Target, the DUF7344 domain-containing protein from Halorussus: MSNGSDRTERELRALASRERRAVLEHFVATETAVADIEVLCCKVASARADGGGESPSTDPARVELHHVHLPTLADCDLVEYDSRSGTVRYKADEAVEELLAALATFEAER

Starting nanobody, numbered sequentially along the chain: QVQLVETGGGLVQPGGSLRLSCTASGFTGSLGLWTWYRQAPGKQRELVAVILLGVDLTNYTDSVRGRFTISRDNTKNMVYLQMNSLKPEDTAVYYCNVNGTPSWGQGTQVTVSS

Computed backbone of the complex, before any changes:
Amino acid sequence: MSNGSDRTERELRALASRERRAVLEHFVATETAVADIEVLCCKVASARADGGGESPSTDPARVELHHVHLPTLADCDLVEYDSRSGTVRYKADEAVEELLAALATFEAER
Amino acid sequence: QVQLVETGGGLVQPGGSLRLSCTASGFTGSLGLWTWYRQAPGKQRELVAVILLGVDLTNYTDSVRGRFTISRDNTKNMVYLQMNSLKPEDTAVYYCNVNGTPSWGQGTQVTVSS
Repeated sequence: MSNGSDRTERELRALASRERRAVLEHFVATETAVADIEVLCCKVASARADGGGESPSTDPARVELHHVHLPTLADCDLVEYDSRSGTVRYKADEAVEELLAALATFEAER
Repeated sequence: QVQLVETGGGLVQPGGSLRLSCTASGFTGSLGLWTWYRQAPGKQRELVAVILLGVDLTNYTDSVRGRFTISRDNTKNMVYLQMNSLKPEDTAVYYCNVNGTPSWGQGTQVTVSS
């Protein structure tokens, strides 16, 4: 039915979120393969604040990360999420990293 | 298996214009991120312009903003880069990419020289 275009479209939709890009960019910037979920909550909170102009709050960011962002990223095989240990493994490949770099230009104008 | 072909490069004087074309064979989809990059001798490949099809968003690196325009042909699987007010520092091989594919085309040489 669907081919490689469906996977690419899902990846683009997953990367359309400023918050989800901030999660992946953390791994790229630190060159780490694994992160504590609490570190990623801070990244999501900061990304939300930049878009809204309010002070960062981790409570809504934690809810979104657990229920929206990590499941979305995991469905595309961009991360592997272990809720027991509270850790996230980075799995994005070179193609996704090129997409991240290109999509970042939409934020540089703010 | 996406294959990318860049055309339209050439030799031009400062202040001149060129229009580059990118064709992506093997690409299918309703949403796509098309990118122009350039690579000058001895330098890393750098991003120039992006267009996100489906929502008609475009953006540019600061050094080309106001001079370059990325656009698409709605009737063809093609993307363009209109380059105006060209400067010697725009001299590079220009590459396009779609959806971050690791396969690159041969590129098209742009040389801006007096």

All structures and outcomes are computed, not measured, with binding changes reflecting how a structure predictor rates each variant's interface.

## Trial 1: Position 52

Mutating the nanobody's Leu52 to Val, in CDR2, gives a variant that scores below the starting design, our first incumbent. Leu52 packs against the target's Phe106, whereas the variant has no reliable pose. Valine is one carbon shorter and may lack the reach for this contact.

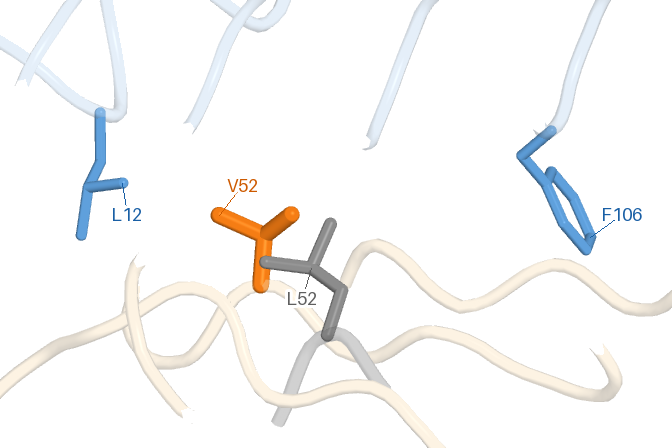
Leu52 to Val near target Leu12 and Phe106, with the old side chain gray, the new one orange and target residues blue. These views use one predicted model apiece and draw its polar contacts as dashes; only those that persist from model to model count as bonds in the text.

## Trial 2: Positions 31 and 50

Combining Leu31 to Ile in CDR1 with Val50 to Tyr in CDR2 is computed to be unfavorable. Leu31 rests on the target's Leu12 and Arg13, and Val50 on its Ala102 and Phe106. With both patches altered and no dependable model of the complex, neither mutation can be singled out.

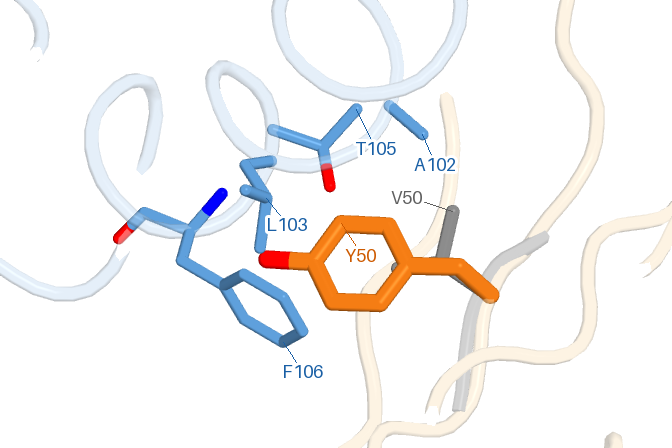
Val50 to Tyr, overlaid on the incumbent's pose, near target Ala102, Leu103, Thr105 and Phe106.

## Trial 3: Positions 32, 35 and 57

Gly32 to Ser and Thr35 to Val in CDR1, together with Leu57 to Lys in CDR2, score below the incumbent. Gly32 and Thr35 only graze the target's Leu12 and Ala102, respectively, while Leu57 packs on its Phe106. Putting a charge in place of that nonpolar contact could be costly, but the variant's pose is uncertain and three residues change.

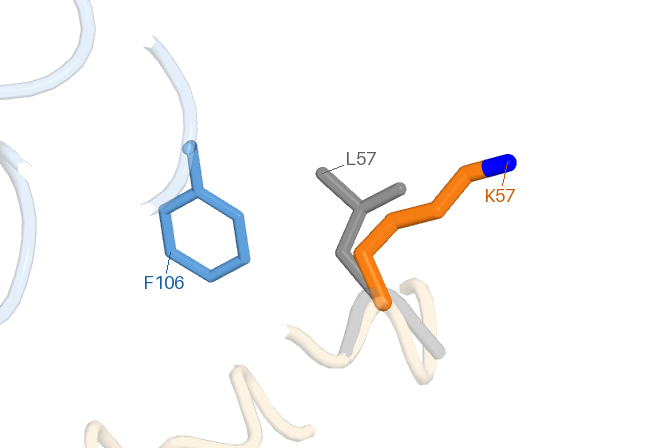
Leu57 to Lys, superimposed on the incumbent's pose, beside target Phe106.

## Trial 4: Position 50

Val50 to Leu, made alone, is computed to be unfavorable. Leucine preserves the hydrophobic character that suits the target's Ala102 and Phe106, yet no convincing pose emerges. Its different branching may fit poorly, so matching the chemistry is probably not enough.

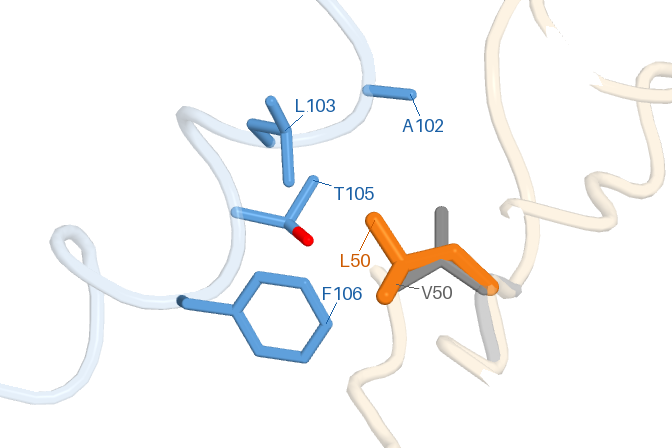
Val50 to Leu, placed on the incumbent's pose, with target Ala102, Leu103, Thr105 and Phe106.

## Trial 5: Positions 31, 100 and 102

Leu31 to Ile returns, now with Gly100 to Ile and Pro102 to Lys in CDR3, and the variant scores above the incumbent. Ile31 keeps the packing on the target's Leu12 and Arg13 and adds Glu9. Where Gly100 barely reached the target, Ile100 packs on its Glu98 and Leu99. Pro102 brushed the target's Ala95, while Lys102 has no consistent partner.

Elsewhere, Ser30 gains a hydrogen bond to the target's Arg13 and Leu52 packs on its Ala16, while Leu33 loses its packing on target Ala102 and Tyr37 its hydrogen bond to target Glu98. Added nonpolar packing plausibly explains the gain, though no mutation is isolated. All three carry forward.

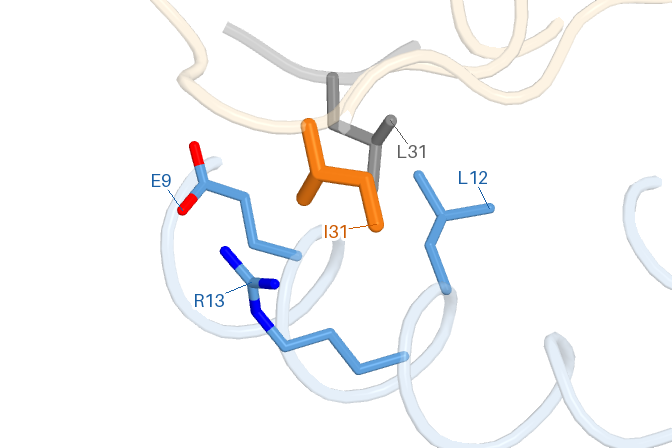
Leu31 to Ile with target Glu9, Leu12 and Arg13.

## Trial 6: Positions 30 and 35

Two CDR1 mutations, Ser30 to Asp and Thr35 to Tyr, score far below the new incumbent. Ser30 hydrogen-bonds to the target's Glu9 and Arg13, and Thr35 lightly touches its Ala102. Aspartate could repel the glutamate, or tyrosine could be too bulky, but without a trustworthy pose we cannot tell.

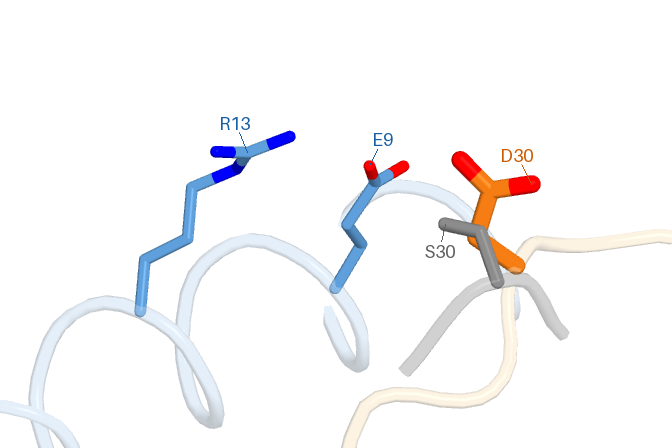
Ser30 to Asp near target Glu9 and Arg13.

## Trial 7: Position 57

Leu57 to Gln is computed to be strongly unfavorable. In this incumbent, Leu57 only skims the target's Ala16, Arg21 and Leu103, yet the polar replacement leaves the complex without a settled pose. Such light contacts do not explain so large a drop.

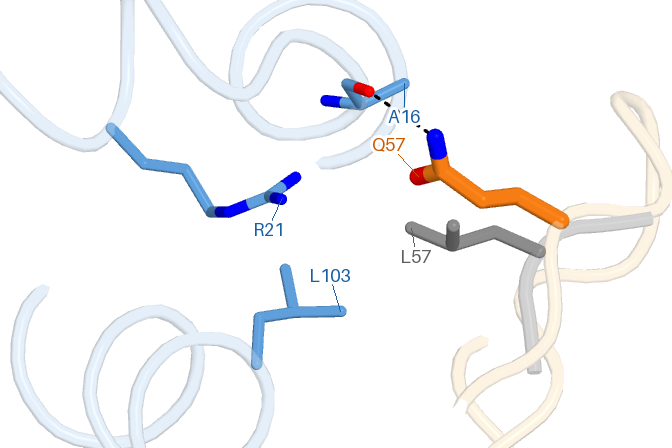
Leu57 to Gln with target Ala16, Arg21 and Leu103.

## Trial 8: Position 30

On its own, Ser30 to Asp scores about level with the incumbent and is not kept. Serine's hydrogen bonds to the target's Glu9 and Arg13 give way to glancing contacts, so those bonds appear dispensable. The comparison also suggests that the drop in trial 6 comes from Tyr35, alone or combined with Asp30.

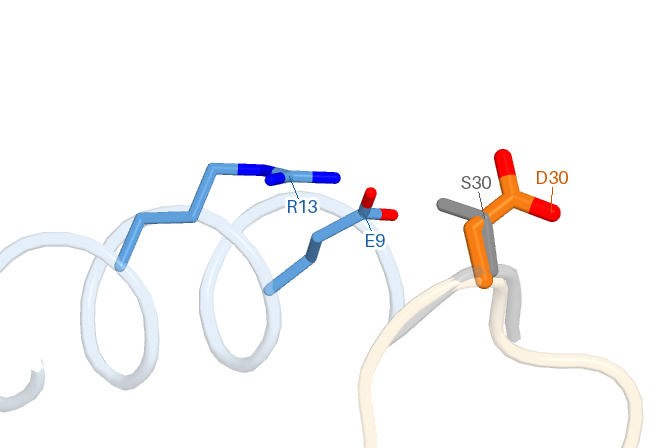
Ser30 to Asp alongside target Glu9 and Arg13.

## Trial 9: Positions 31, 32 and 100

With Ile31 to Leu, Gly32 to Pro and Ile100 to Met, the design falls far below the incumbent. Ile31 packs on the target's Glu9, Leu12 and Arg13, Gly32 grazes its Leu12, and Ile100 packs on its Glu98 and Leu99. The variant cannot be placed reliably. Proline may distort CDR1, or the two reshaped side chains may pack less well.

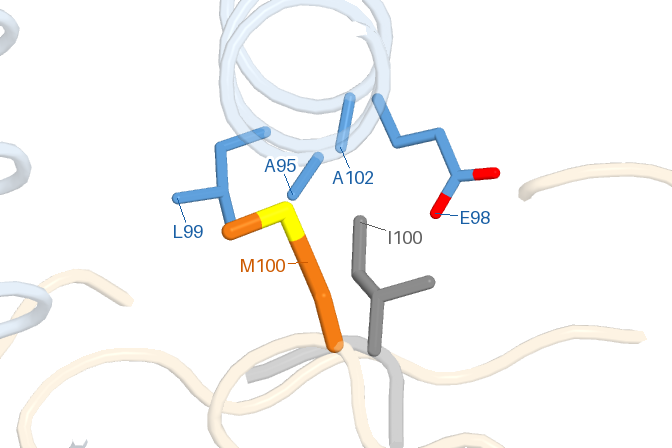
Ile100 to Met, overlaid on the incumbent's pose, near target Ala95, Glu98, Leu99 and Ala102.

## Trial 10: Position 50

Val50 to Tyr, this time alone, is computed to be favorable and joins the incumbent. Valine packs only on the target's Phe106. Tyrosine covers the target's Ala102, Leu103 and Phe106 and hydrogen-bonds to the backbone of Leu103. A broad ring with a polar tip seems to suit this patch, outweighing the loss of Ser30's bond to target Arg13 and Ile100's packing on target Leu99.

Recall that Tyr50 and Ile31 together score below the start in trial 2. The present design differs from that variant only by Ile100 and Lys102, so the pair's value appears to depend on CDR3.

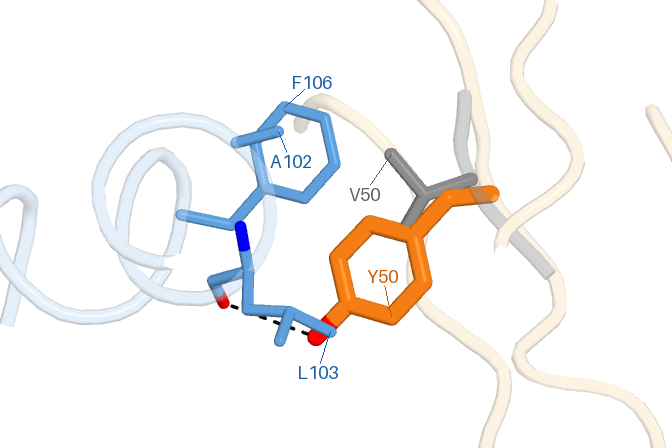
Val50 to Tyr with target Ala102, Leu103 and Phe106.

## Trial 11: Position 52

Leu52 to Val, repeated in this background, scores far below the incumbent. Leu52 now packs on the target's Leu12 and Ala16, and shortening it again leaves no credible pose. Reach probably matters here, at least with the current neighbors.

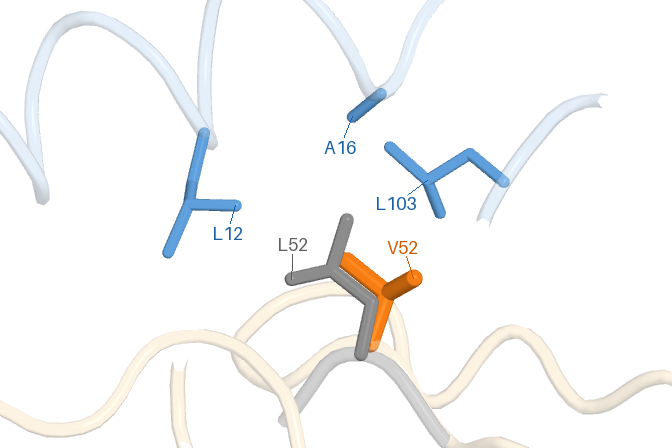
Leu52 to Val, superimposed on the incumbent's pose, near target Leu12, Ala16 and Leu103.

## Trial 12: Positions 33, 50 and 100

Leu33 to Val in CDR1, Tyr50 to Val and Ile100 to Gly are together computed to be strongly unfavorable. Leu33 and Tyr50 both pack on the target's Leu103, Tyr50 also covers its Ala102 and Phe106, and Ile100 brushes its Glu98, Leu99 and Ala102. All three side chains shrink, and the pose becomes uncertain, probably because too much nonpolar surface is removed along with tyrosine's hydrogen bond.

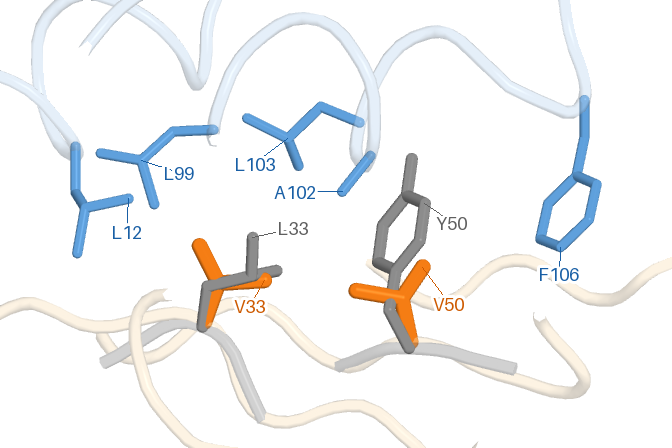
Leu33 to Val and Tyr50 to Val, placed on the incumbent's pose, with target Leu12, Leu99, Ala102, Leu103 and Phe106.

## Trial 13: Position 57

Leu57 to Ile puts the design far below the incumbent. Leucine's contacts with the target's Ala16, Arg21 and Leu103 are still faint and do not account for the variant's lack of a clear pose. Since both glutamine and leucine's own isomer fare poorly, shape may matter here, perhaps in supporting CDR2.

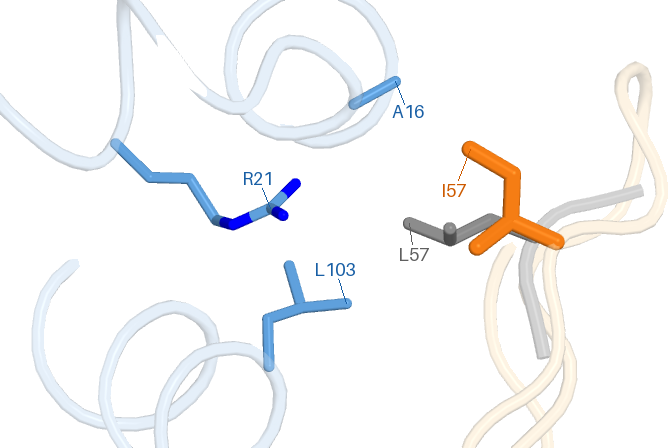
Leu57 to Ile, overlaid on the incumbent's pose, near target Ala16, Arg21 and Leu103.

## Trial 14: Position 30

Ser30 to Asp, tried with Tyr50 in place, scores above the incumbent and is retained. The backbone hydrogen bond to the target's Glu9 survives, the side-chain bond to it disappears, and Val55 stops packing on the target's Ala16. These contacts do not explain the gain. The target's Arg13 is nearby, but no salt bridge to it is modelled.

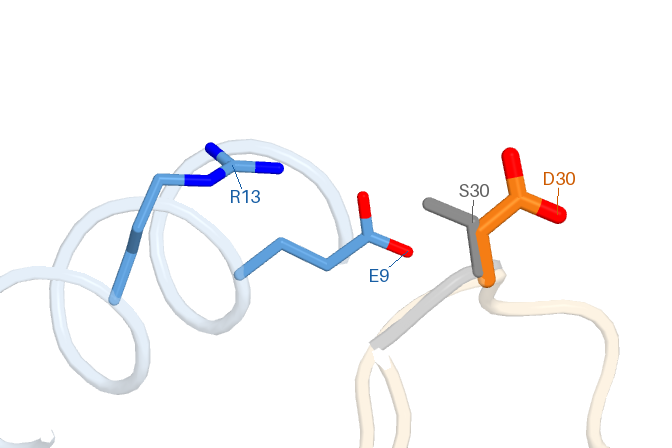
Ser30 to Asp beside target Glu9 and Arg13.

## Trial 15: Positions 52, 55 and 58

Three CDR2 mutations, Leu52 to Val, Val55 to Leu and Thr58 to Ile, are computed to be roughly neutral, so the incumbent stays. Position 52 goes from packing on the target's Leu12 and Ala16 to skimming its Leu12 and Leu103. Position 55 goes from grazing the target's Ala16 to packing on its Leu12 and Arg13.

Neither residue at position 58 makes steady contact, and Asn99 gains packing on the target's Thr8. The longer Leu55 may compensate for the shorter Val52, which would explain why valine is tolerated this time.

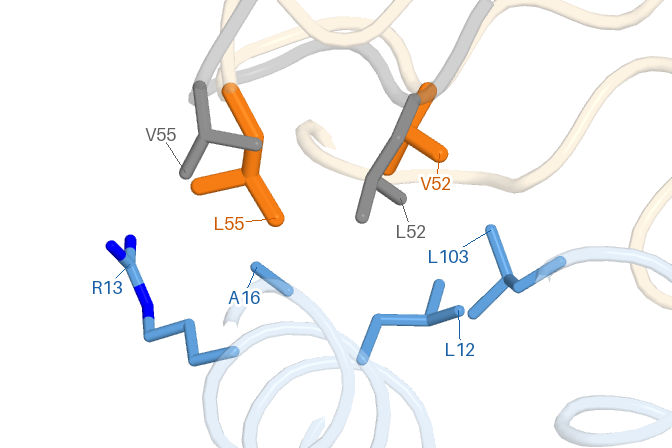
Leu52 to Val and Val55 to Leu with target Leu12, Arg13, Ala16 and Leu103.

## Trial 16: Positions 32, 33 and 52

A variant carrying Gly32 to Leu, Leu33 to Met and Leu52 to Phe scores far below the incumbent. All three original residues meet the target's Leu12, Gly32 only lightly. Leu33 also packs on the target's Leu99 and Leu103, and Leu52 on its Ala16. Added bulk may crowd this shared patch, though no reliable pose is available to confirm it.

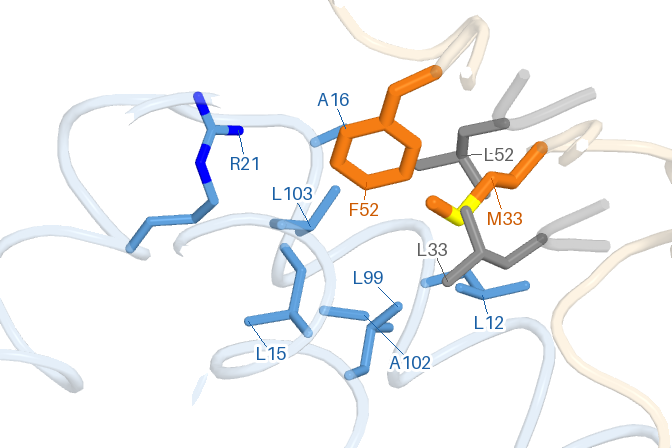
Leu52 to Phe and Leu33 to Met amid target residues including Leu12, Ala16, Leu99 and Leu103.

## Trial 17: Positions 29, 32 and 99

Gly29 to Asn and Gly32 to Arg in CDR1, plus Asn99 to Arg in CDR3, are computed to be strongly unfavorable. Gly29 brushes the target's Ser5 and Glu9, Gly32 its Leu12, and Asn99 its Thr8, Leu12 and Leu99. The variant's placement is unresolved. Two long, charged side chains may be unwelcome beside these leucines, and replacing glycines may also strain CDR1.

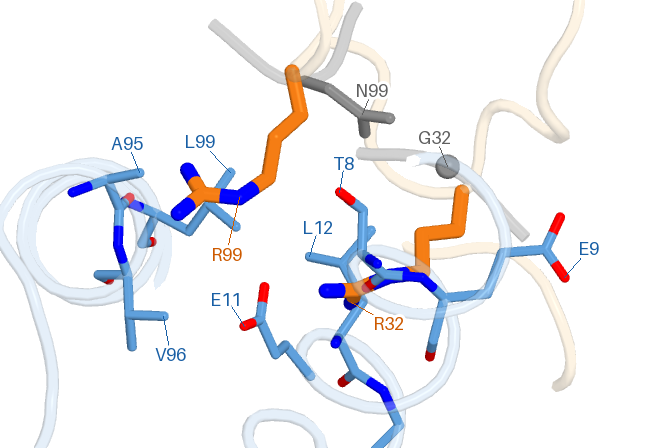
Asn99 to Arg and Gly32 to Arg, superimposed on the incumbent's pose, near target residues including Thr8, Glu9, Leu12 and Leu99.

## Trial 18: Positions 53 and 55

Leu53 to Thr and Val55 to Leu, both in CDR2, score above the incumbent and are kept. Position 53 has no consistent target contact before or after. Val55 only grazes the target's Ala16, whereas Leu55 packs on its Arg13, whose long stem offers nonpolar surface. That packing, with Leu52 still present, is a plausible source of the gain, but Thr53 may contribute indirectly.

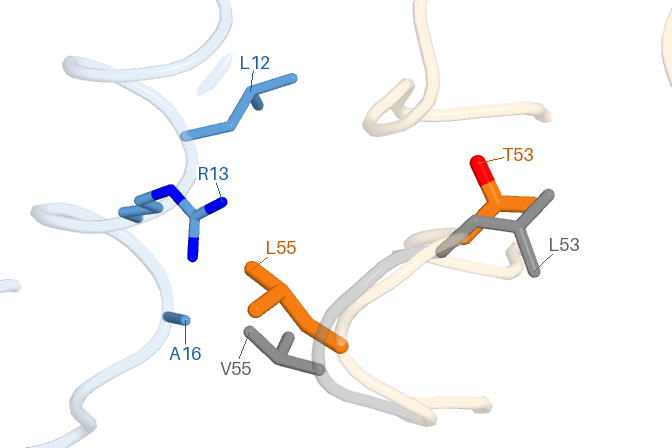
Val55 to Leu and Leu53 to Thr with target Leu12, Arg13 and Ala16.

## The resulting design

The overall best is the design from trial 18: QVQLVETGGGLVQPGGSLRLSCTASGFTGDIGLWTWYRQAPGKQRELVAYILTGLDLTNYTDSVRGRFTISRDNTKNMVYLQMNSLKPEDTAVYYCNVNITKSWGQGTQVTVSS

It carries Asp30, Ile31, Tyr50, Thr53, Leu55, Ile100 and Lys102, and it scores far above the start, with a confidently predicted interface.

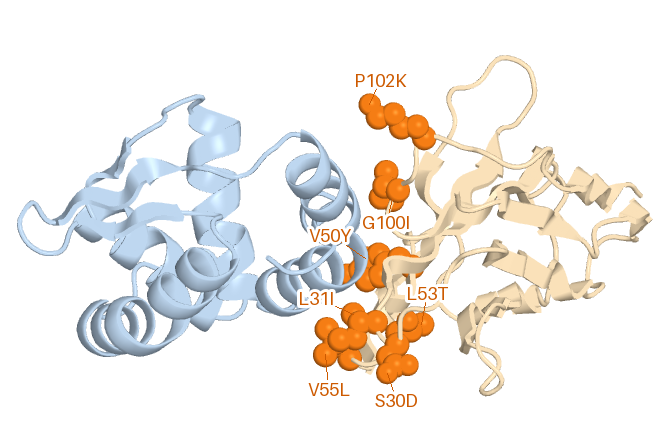
The final complex, with the target pale blue, the nanobody pale orange and side chains that differ from the start as orange spheres.

## What the predictions favor

The predictions favor well-fitted hydrophobic side chains across two helical stretches of the target. On the first, target Glu9, Leu12, Arg13 and Ala16 are covered by the nanobody's Ile31, Leu52, Leu55 and Leu57, with a backbone hydrogen bond from Asp30 to Glu9. On the second, target Glu98 through Phe106 is met by Ile100, framework Leu47 and Tyr50, whose ring is paired with a hydrogen bond to the target's backbone. The nanobody's Leu33 spans both stretches.

At the edge, the nanobody's Thr61 hydrogen-bonds to target Glu109 and its Asp62 forms a salt bridge with target Arg110, although like charges also lie close there and no trial tests these positions.

The predictions argue against shortening Leu52 without added packing nearby, placing leucine at position 50, replacing Leu57 or introducing Tyr35. Every variant that replaces Gly32 also scores below its incumbent, though always alongside other mutations. The preferences for Tyr50 and Asp30 depend on the surrounding sequence, so a mutation is worth retesting once the rest of the interface changes.